Designing a minibinder against a MoaD/ThiS family protein

An isoleucine stands out at this site, the last bulky side chain before the target ends in three glycines. The target is a MoaD/ThiS family protein from a Dehalococcoidia bacterium, and the binder is a helical minibinder of 77 residues. Every structure and binding effect here is a computed prediction, with no experimental measurement behind it.

Target: MMPPGIASRSCPSPRVAWWRSSTTCSSPVATVLIPSPLRSLCAGAATLEVAGATLGEVLRAIDVRCPGFYERAVEGGQVRPELSIALNGHAFRYGLTEPIAPNDEVTIVPAIGGG

Starting binder: SEEMEMIKKVYDKAKKLFPPKSEKEFGYMNIIVYLFVESVSDYSDKMVDKLAEKVVKAVKLAIKTGNIKGALKIHNQ

Co-folded model of the target and the binder:
């Protein structure tokens, strides 16, 4: 169900990674790529659309849909070193207070090489 | 996991071909390797070599443009 007062256009759900789709869509929420090892917490979903004003709020919103996700993503007030994040295609070690705007794209993947 | 082992092989080879010089460059390489490996089912050593070359091209483009989105199109080549 699409919420009232929000742009009504449906975004197709790609059956492969969202970044392979040619569909362009605008949305009032952030789109988050879920790392494949954690997708089972999200009933197999590769992407989620969630609202949140900061990275921390977005991760909490994912946890509502995917119980246990926050614990797997965050430790001691920081994103766990086992995860890497890009925000709108920019890779960086973002803190939980990082601002997130509507239509932001958050890419979360496992970190390579341990650590 | 078999996927994570493939990721490690591709990453190690890509690093030898184009050593990252900053935390940002390491981050781009990490993300691009993961996405490229996630989208294939062939984990042969030949595919490792092929993907590592594509990853280097994609990382160079991501550094140039400041964004991974255009770089991901290289995967389809």

That isoleucine, the target's Ile112, initially meets the binder's first two helices, while the binder's residues 66 to 68 follow the target's Asn88–His90 loop. Each variant makes its swaps in the template, the best binder so far, and is compared with it.

What comes of swapping tyrosine 28 to leucine and asparagine 76 to phenylalanine? The modelled interface deteriorates. Tyr28 had rested on the target's Ala91, and Asn76 grazed its Arg20. The variant has no reliable placement, and neither swap can be singled out.

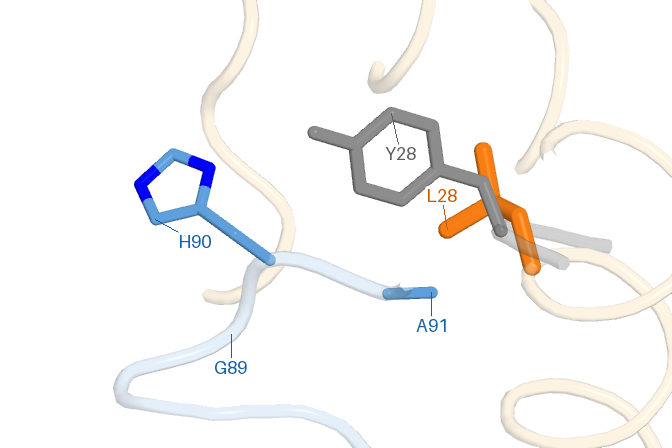
Tyrosine 28 to leucine near Gly89, His90 and Ala91, with the old side chain gray, the new one orange and the target's residues blue. Only one of the repeated predictions is pictured each time, with dashes for its possible hydrogen bonds; some don't hold up in repeat predictions, and the text doesn't count them.

How about tyrosine 34 to asparagine with isoleucine 68 to leucine? This variant is expected to be a stronger binder and becomes the template. Tyr34 hydrogen-bonded to the target's Ser36; the smaller Asn34 bonds to the Pro110 backbone instead and still touches Val109. Leu68 preserves the packing and backbone hydrogen bond with the target's Gly89. The amide may suit the exposed backbone, but the credit belongs to the pair.

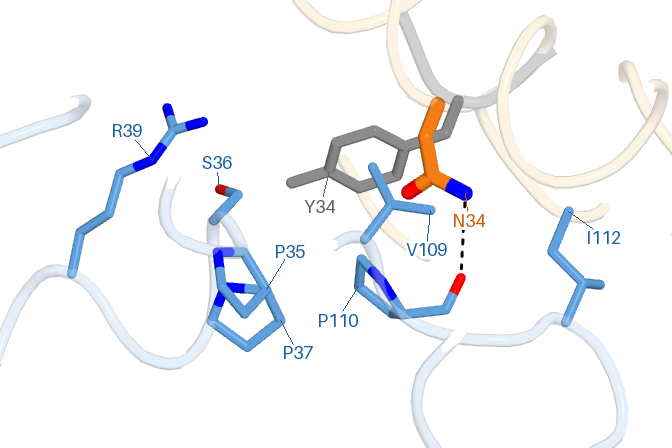
Tyrosine 34 to asparagine near the target's Ser36, Val109 and Pro110.

What if tyrosine 11 goes to glutamine and tyrosine 28 to histidine? Weaker binding is predicted. Gln11 trades packing against the target's Ile112 for a bond to its backbone, and His28 hardly reaches Ala91. The binder's Asn30 and Val33 also lose Ile112, so reduced nonpolar contact may be the pair's cost.

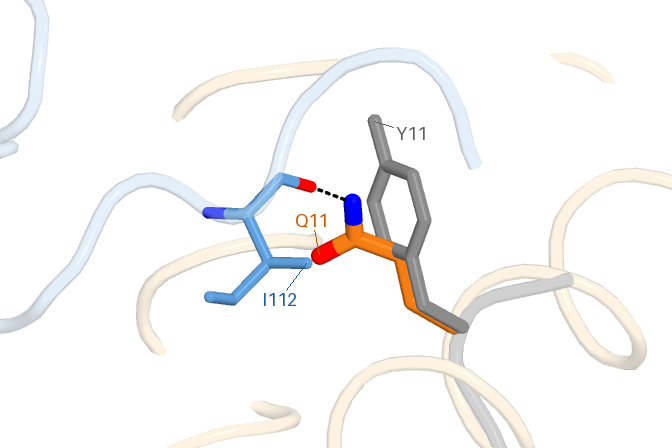
Tyrosine 11 to glutamine beside the target's Ile112.

Does histidine 75 to leucine matter? Yes, the modelled interface deteriorates. Neither side chain holds a steady target contact here, but the binder's Asn67 loses its hydrogen bonds to the target's Asn88 and His90, suggesting an indirect effect.

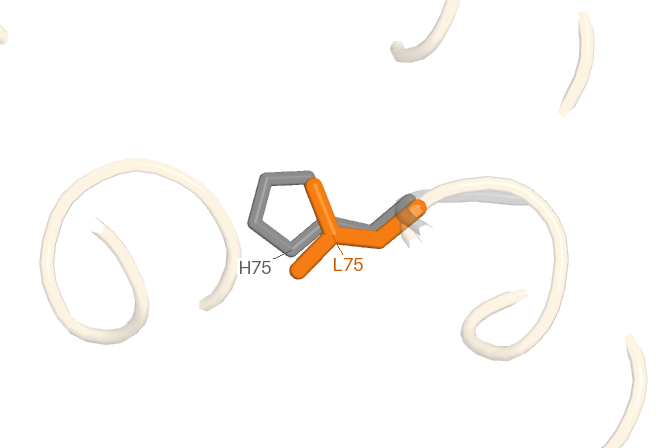
Histidine 75 to leucine, with no target residue close enough to draw.

What does leucine 68 to glutamate do? A much weaker binder is expected. Leu68 lay against the target's Gly89 and bonded to it backbone to backbone, whereas the variant finds no dependable binding position. A charge is probably hard to bury against this small, uncharged patch.

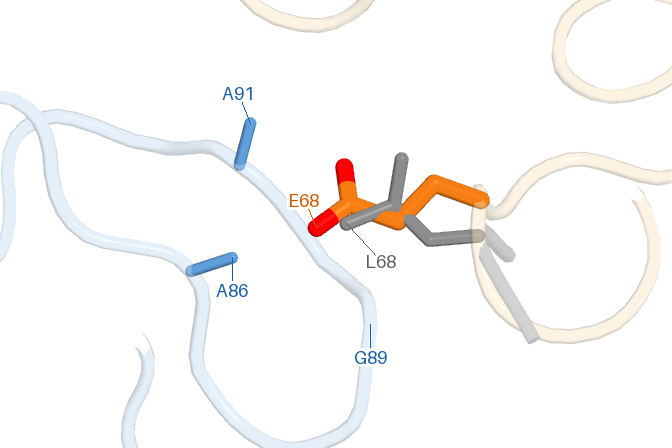
Leucine 68 to glutamate near the target's Ala86, Gly89 and Ala91.

And lysine 24 to glutamate? The modelled interface improves greatly, making this the template. Both side chains only brush the target's Ala91. Elsewhere, the binder's Tyr28 gains a bond to the Ala91 backbone and Ile31 reaches the target's Ser84, while other contacts lapse. Reversing the charge may help electrostatically, but the contacts do not explain so large a gain.

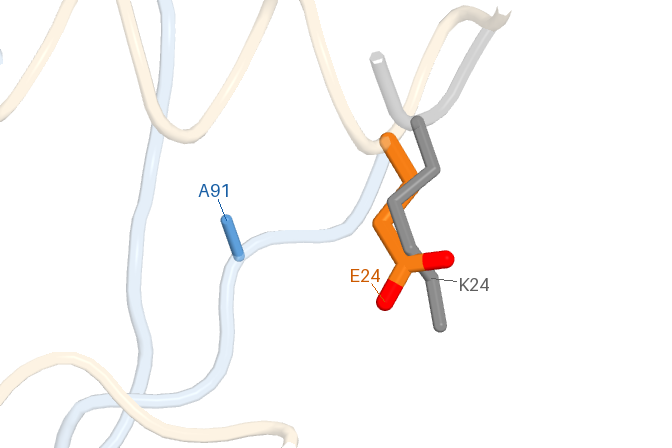
Lysine 24 to glutamate beside the target's Ala91.

How does leucine 72 to isoleucine fare? Predicted binding is far weaker. Neither residue touches the target steadily, so contacts offer no explanation. Isoleucine branches close to the backbone and may fit the binder's helix less well.

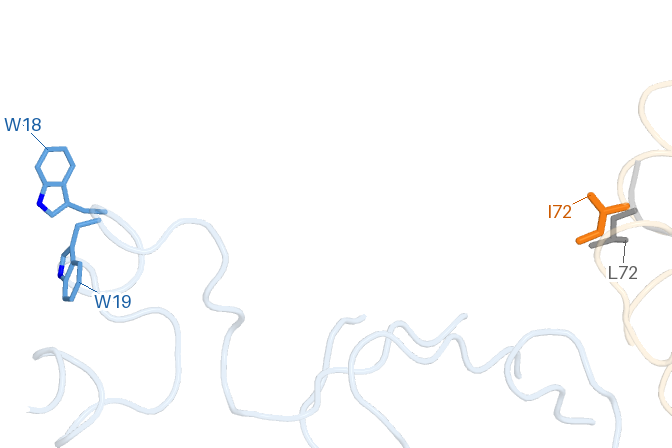
Leucine 72 to isoleucine near the target's Trp18 and Trp19.

What follows from lysine 15 to glutamate? The variant is expected to bind more strongly and takes over as the template. Position 15 has no lasting target contact either way, though the binder's Phe26 now meets the target's Gly113 and Gly114, and Ile31 leaves Ser84. The benefit is presumably indirect.

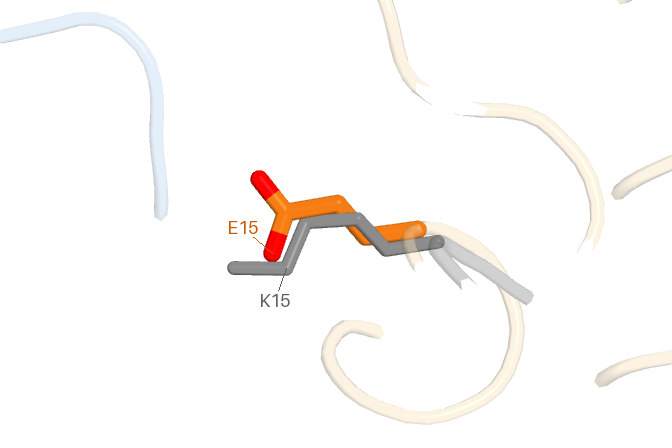
Lysine 15 to glutamate, with no target residue within drawing range.

Does glycine 66 to asparagine change things? The modelled interface holds about level, and the template stays. Gly66 bonded to the target's His90 through its backbone, and Asn66 also bonds to His90, apparently an even exchange.

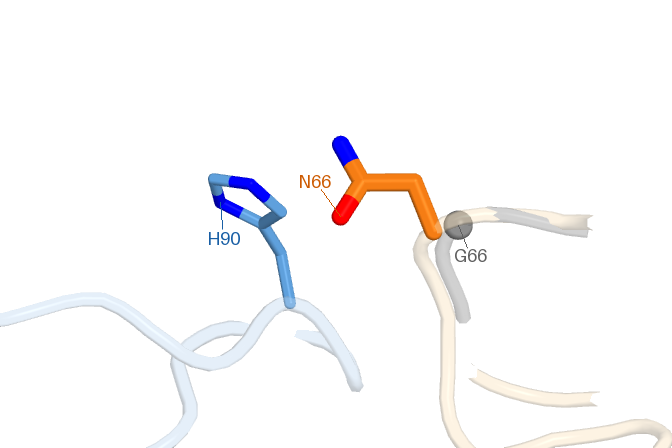
Glycine 66 to asparagine beside the target's His90.

What about asparagine 67 to threonine? Expected binding is much the same, so the swap is not kept. Asn67 bonded to the target's Asn88 backbone and His90, and lay against Gly89 and His90. Thr67 makes just a bond to the Gly89 backbone, which seems to suffice.

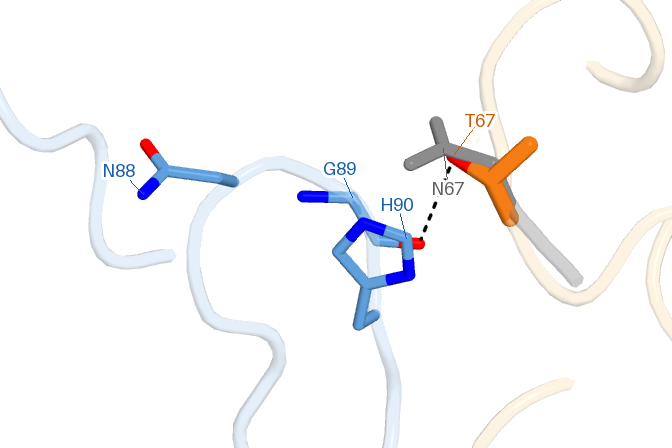
Asparagine 67 to threonine near the target's Asn88, Gly89 and His90.

What happens with phenylalanine 26 to histidine? The modelled interface is essentially unchanged, as is the template. Both rings lie against the target's Gly113 and Gly114, which appear to tolerate a more polar partner.

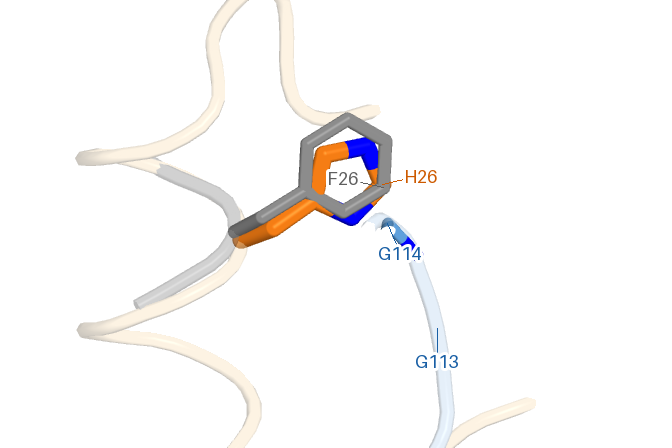
Phenylalanine 26 to histidine beside the target's Gly113 and Gly114.

Where does tyrosine 28 to glutamate lead? To a sharp deterioration of the modelled interface. The ring covered the target's Ala91, which Glu28 scarcely touches, and the binder's contacts shift from Gly113 and Gly114 toward Pro110 and Ile112. The leucine and histidine variants also lost ground, although with second swaps, so Ala91 probably favors a broad ring.

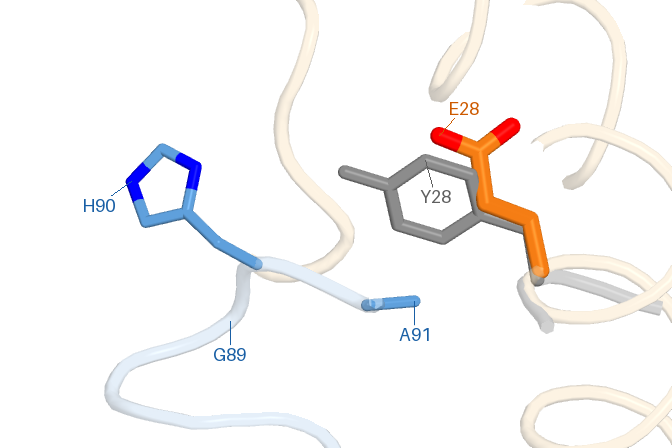
Tyrosine 28 to glutamate near the target's Gly89, His90 and Ala91.

Suppose asparagine 34 returns to tyrosine and histidine 75 goes to leucine? This is expected to be a far weaker binder. Tyr34 gives up the bond to the target's Pro110 backbone for one to Ser36, and Leu75 reaches the target's Trp19. The binder's Met4 loses Pro37 and Pro110, perhaps displaced by the ring. Leu75 was already unfavorable alone, so Tyr34 cannot take all the blame.

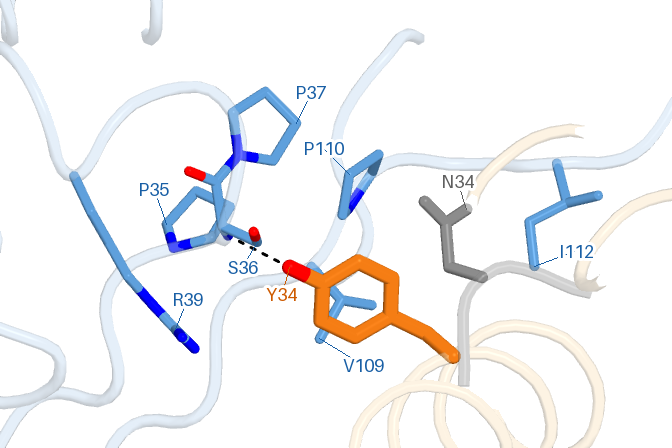
Asparagine 34 to tyrosine near the target's Ser36, Pro37, Val109 and Pro110.

What is the effect of tyrosine 11 to methionine? The modelled interface deteriorates markedly. Tyr11 spanned the target's Ile112 and Gly113, while Met11 only skims Ile112. Taken with the glutamine variant, this suggests that a flexible chain cannot replace the ring's flat face.

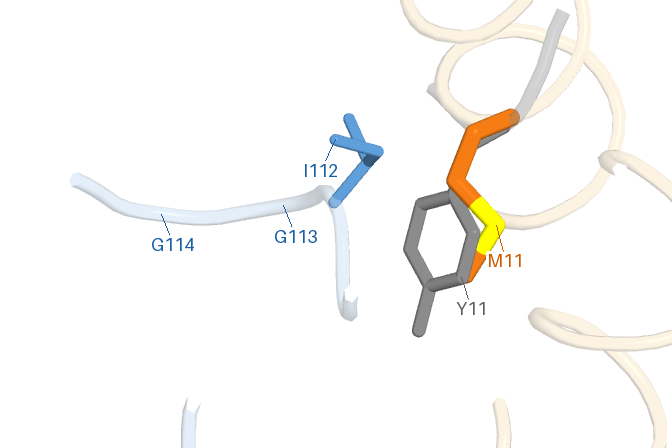
Tyrosine 11 to methionine near the target's Ile112, Gly113 and Gly114.

How do asparagine 67 to aspartate and leucine 68 to lysine work together? Much weaker binding is expected. Asp67 retains none of Asn67's contacts with the target's loop. Lys68 touches Gly89 and His90, but the backbone bond to Gly89 is gone. Either swap could be responsible, though glutamate had already hinted that charge suits position 68 poorly.

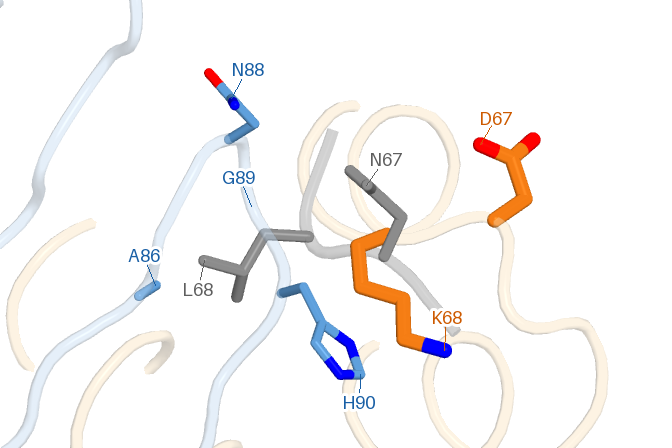
Leucine 68 to lysine and asparagine 67 to aspartate near the target's Ala86, Asn88, Gly89 and His90.

And phenylalanine 26 to threonine? Predicted binding hardly moves, and the template stands. Thr26 keeps the target's Gly113 but loses Gly114, so a ring seems optional here.

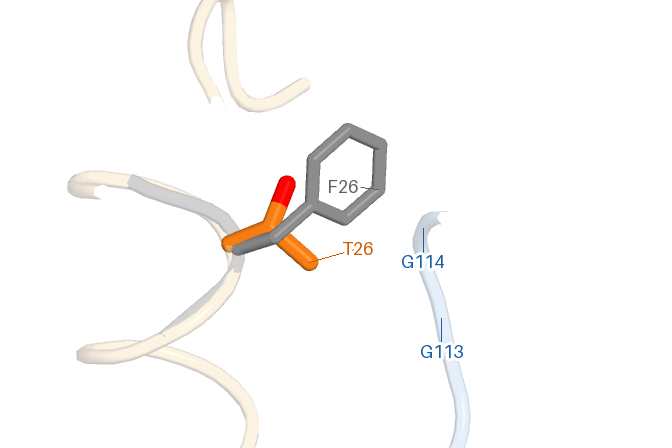
Phenylalanine 26 to threonine beside the target's Gly113 and Gly114.

The best design overall carries lysine 15 to glutamate, lysine 24 to glutamate, tyrosine 34 to asparagine and isoleucine 68 to leucine. Its interface is modelled with confidence and greatly improves on the start.

Final binder: SEEMEMIKKVYDKAEKLFPPKSEEEFGYMNIIVNLFVESVSDYSDKMVDKLAEKVVKAVKLAIKTGNLKGALKIHNQ

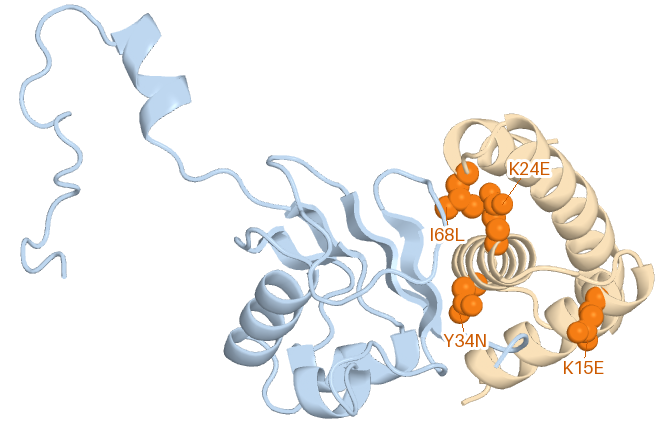
The whole final complex, with the target pale blue, the binder pale orange and side chains that differ from the start as orange spheres.

So what does this target want? The predictions favor tyrosine at binder position 11, against the target's Ile112 and Gly113, and at 28, over Ala91. They favor leucine at 68 with its backbone bond to Gly89, and asparagine at 34 by the Pro110 backbone, although these two were introduced together. The binder's Asn30 also bonds to the target's tail, Ile31 rests on Ala86 and Val109, and Glu38 forms a salt bridge with Arg39, but none of these was varied.

Glutamate is preferred to lysine at binder positions 15 and 24, despite little direct contact. Position 26 accepts histidine or threonine, 66 accepts asparagine, and 67 accepts threonine. The predictions argue against charge at 68, giving up either interface tyrosine, and replacing Leu72 with isoleucine or His75 with leucine.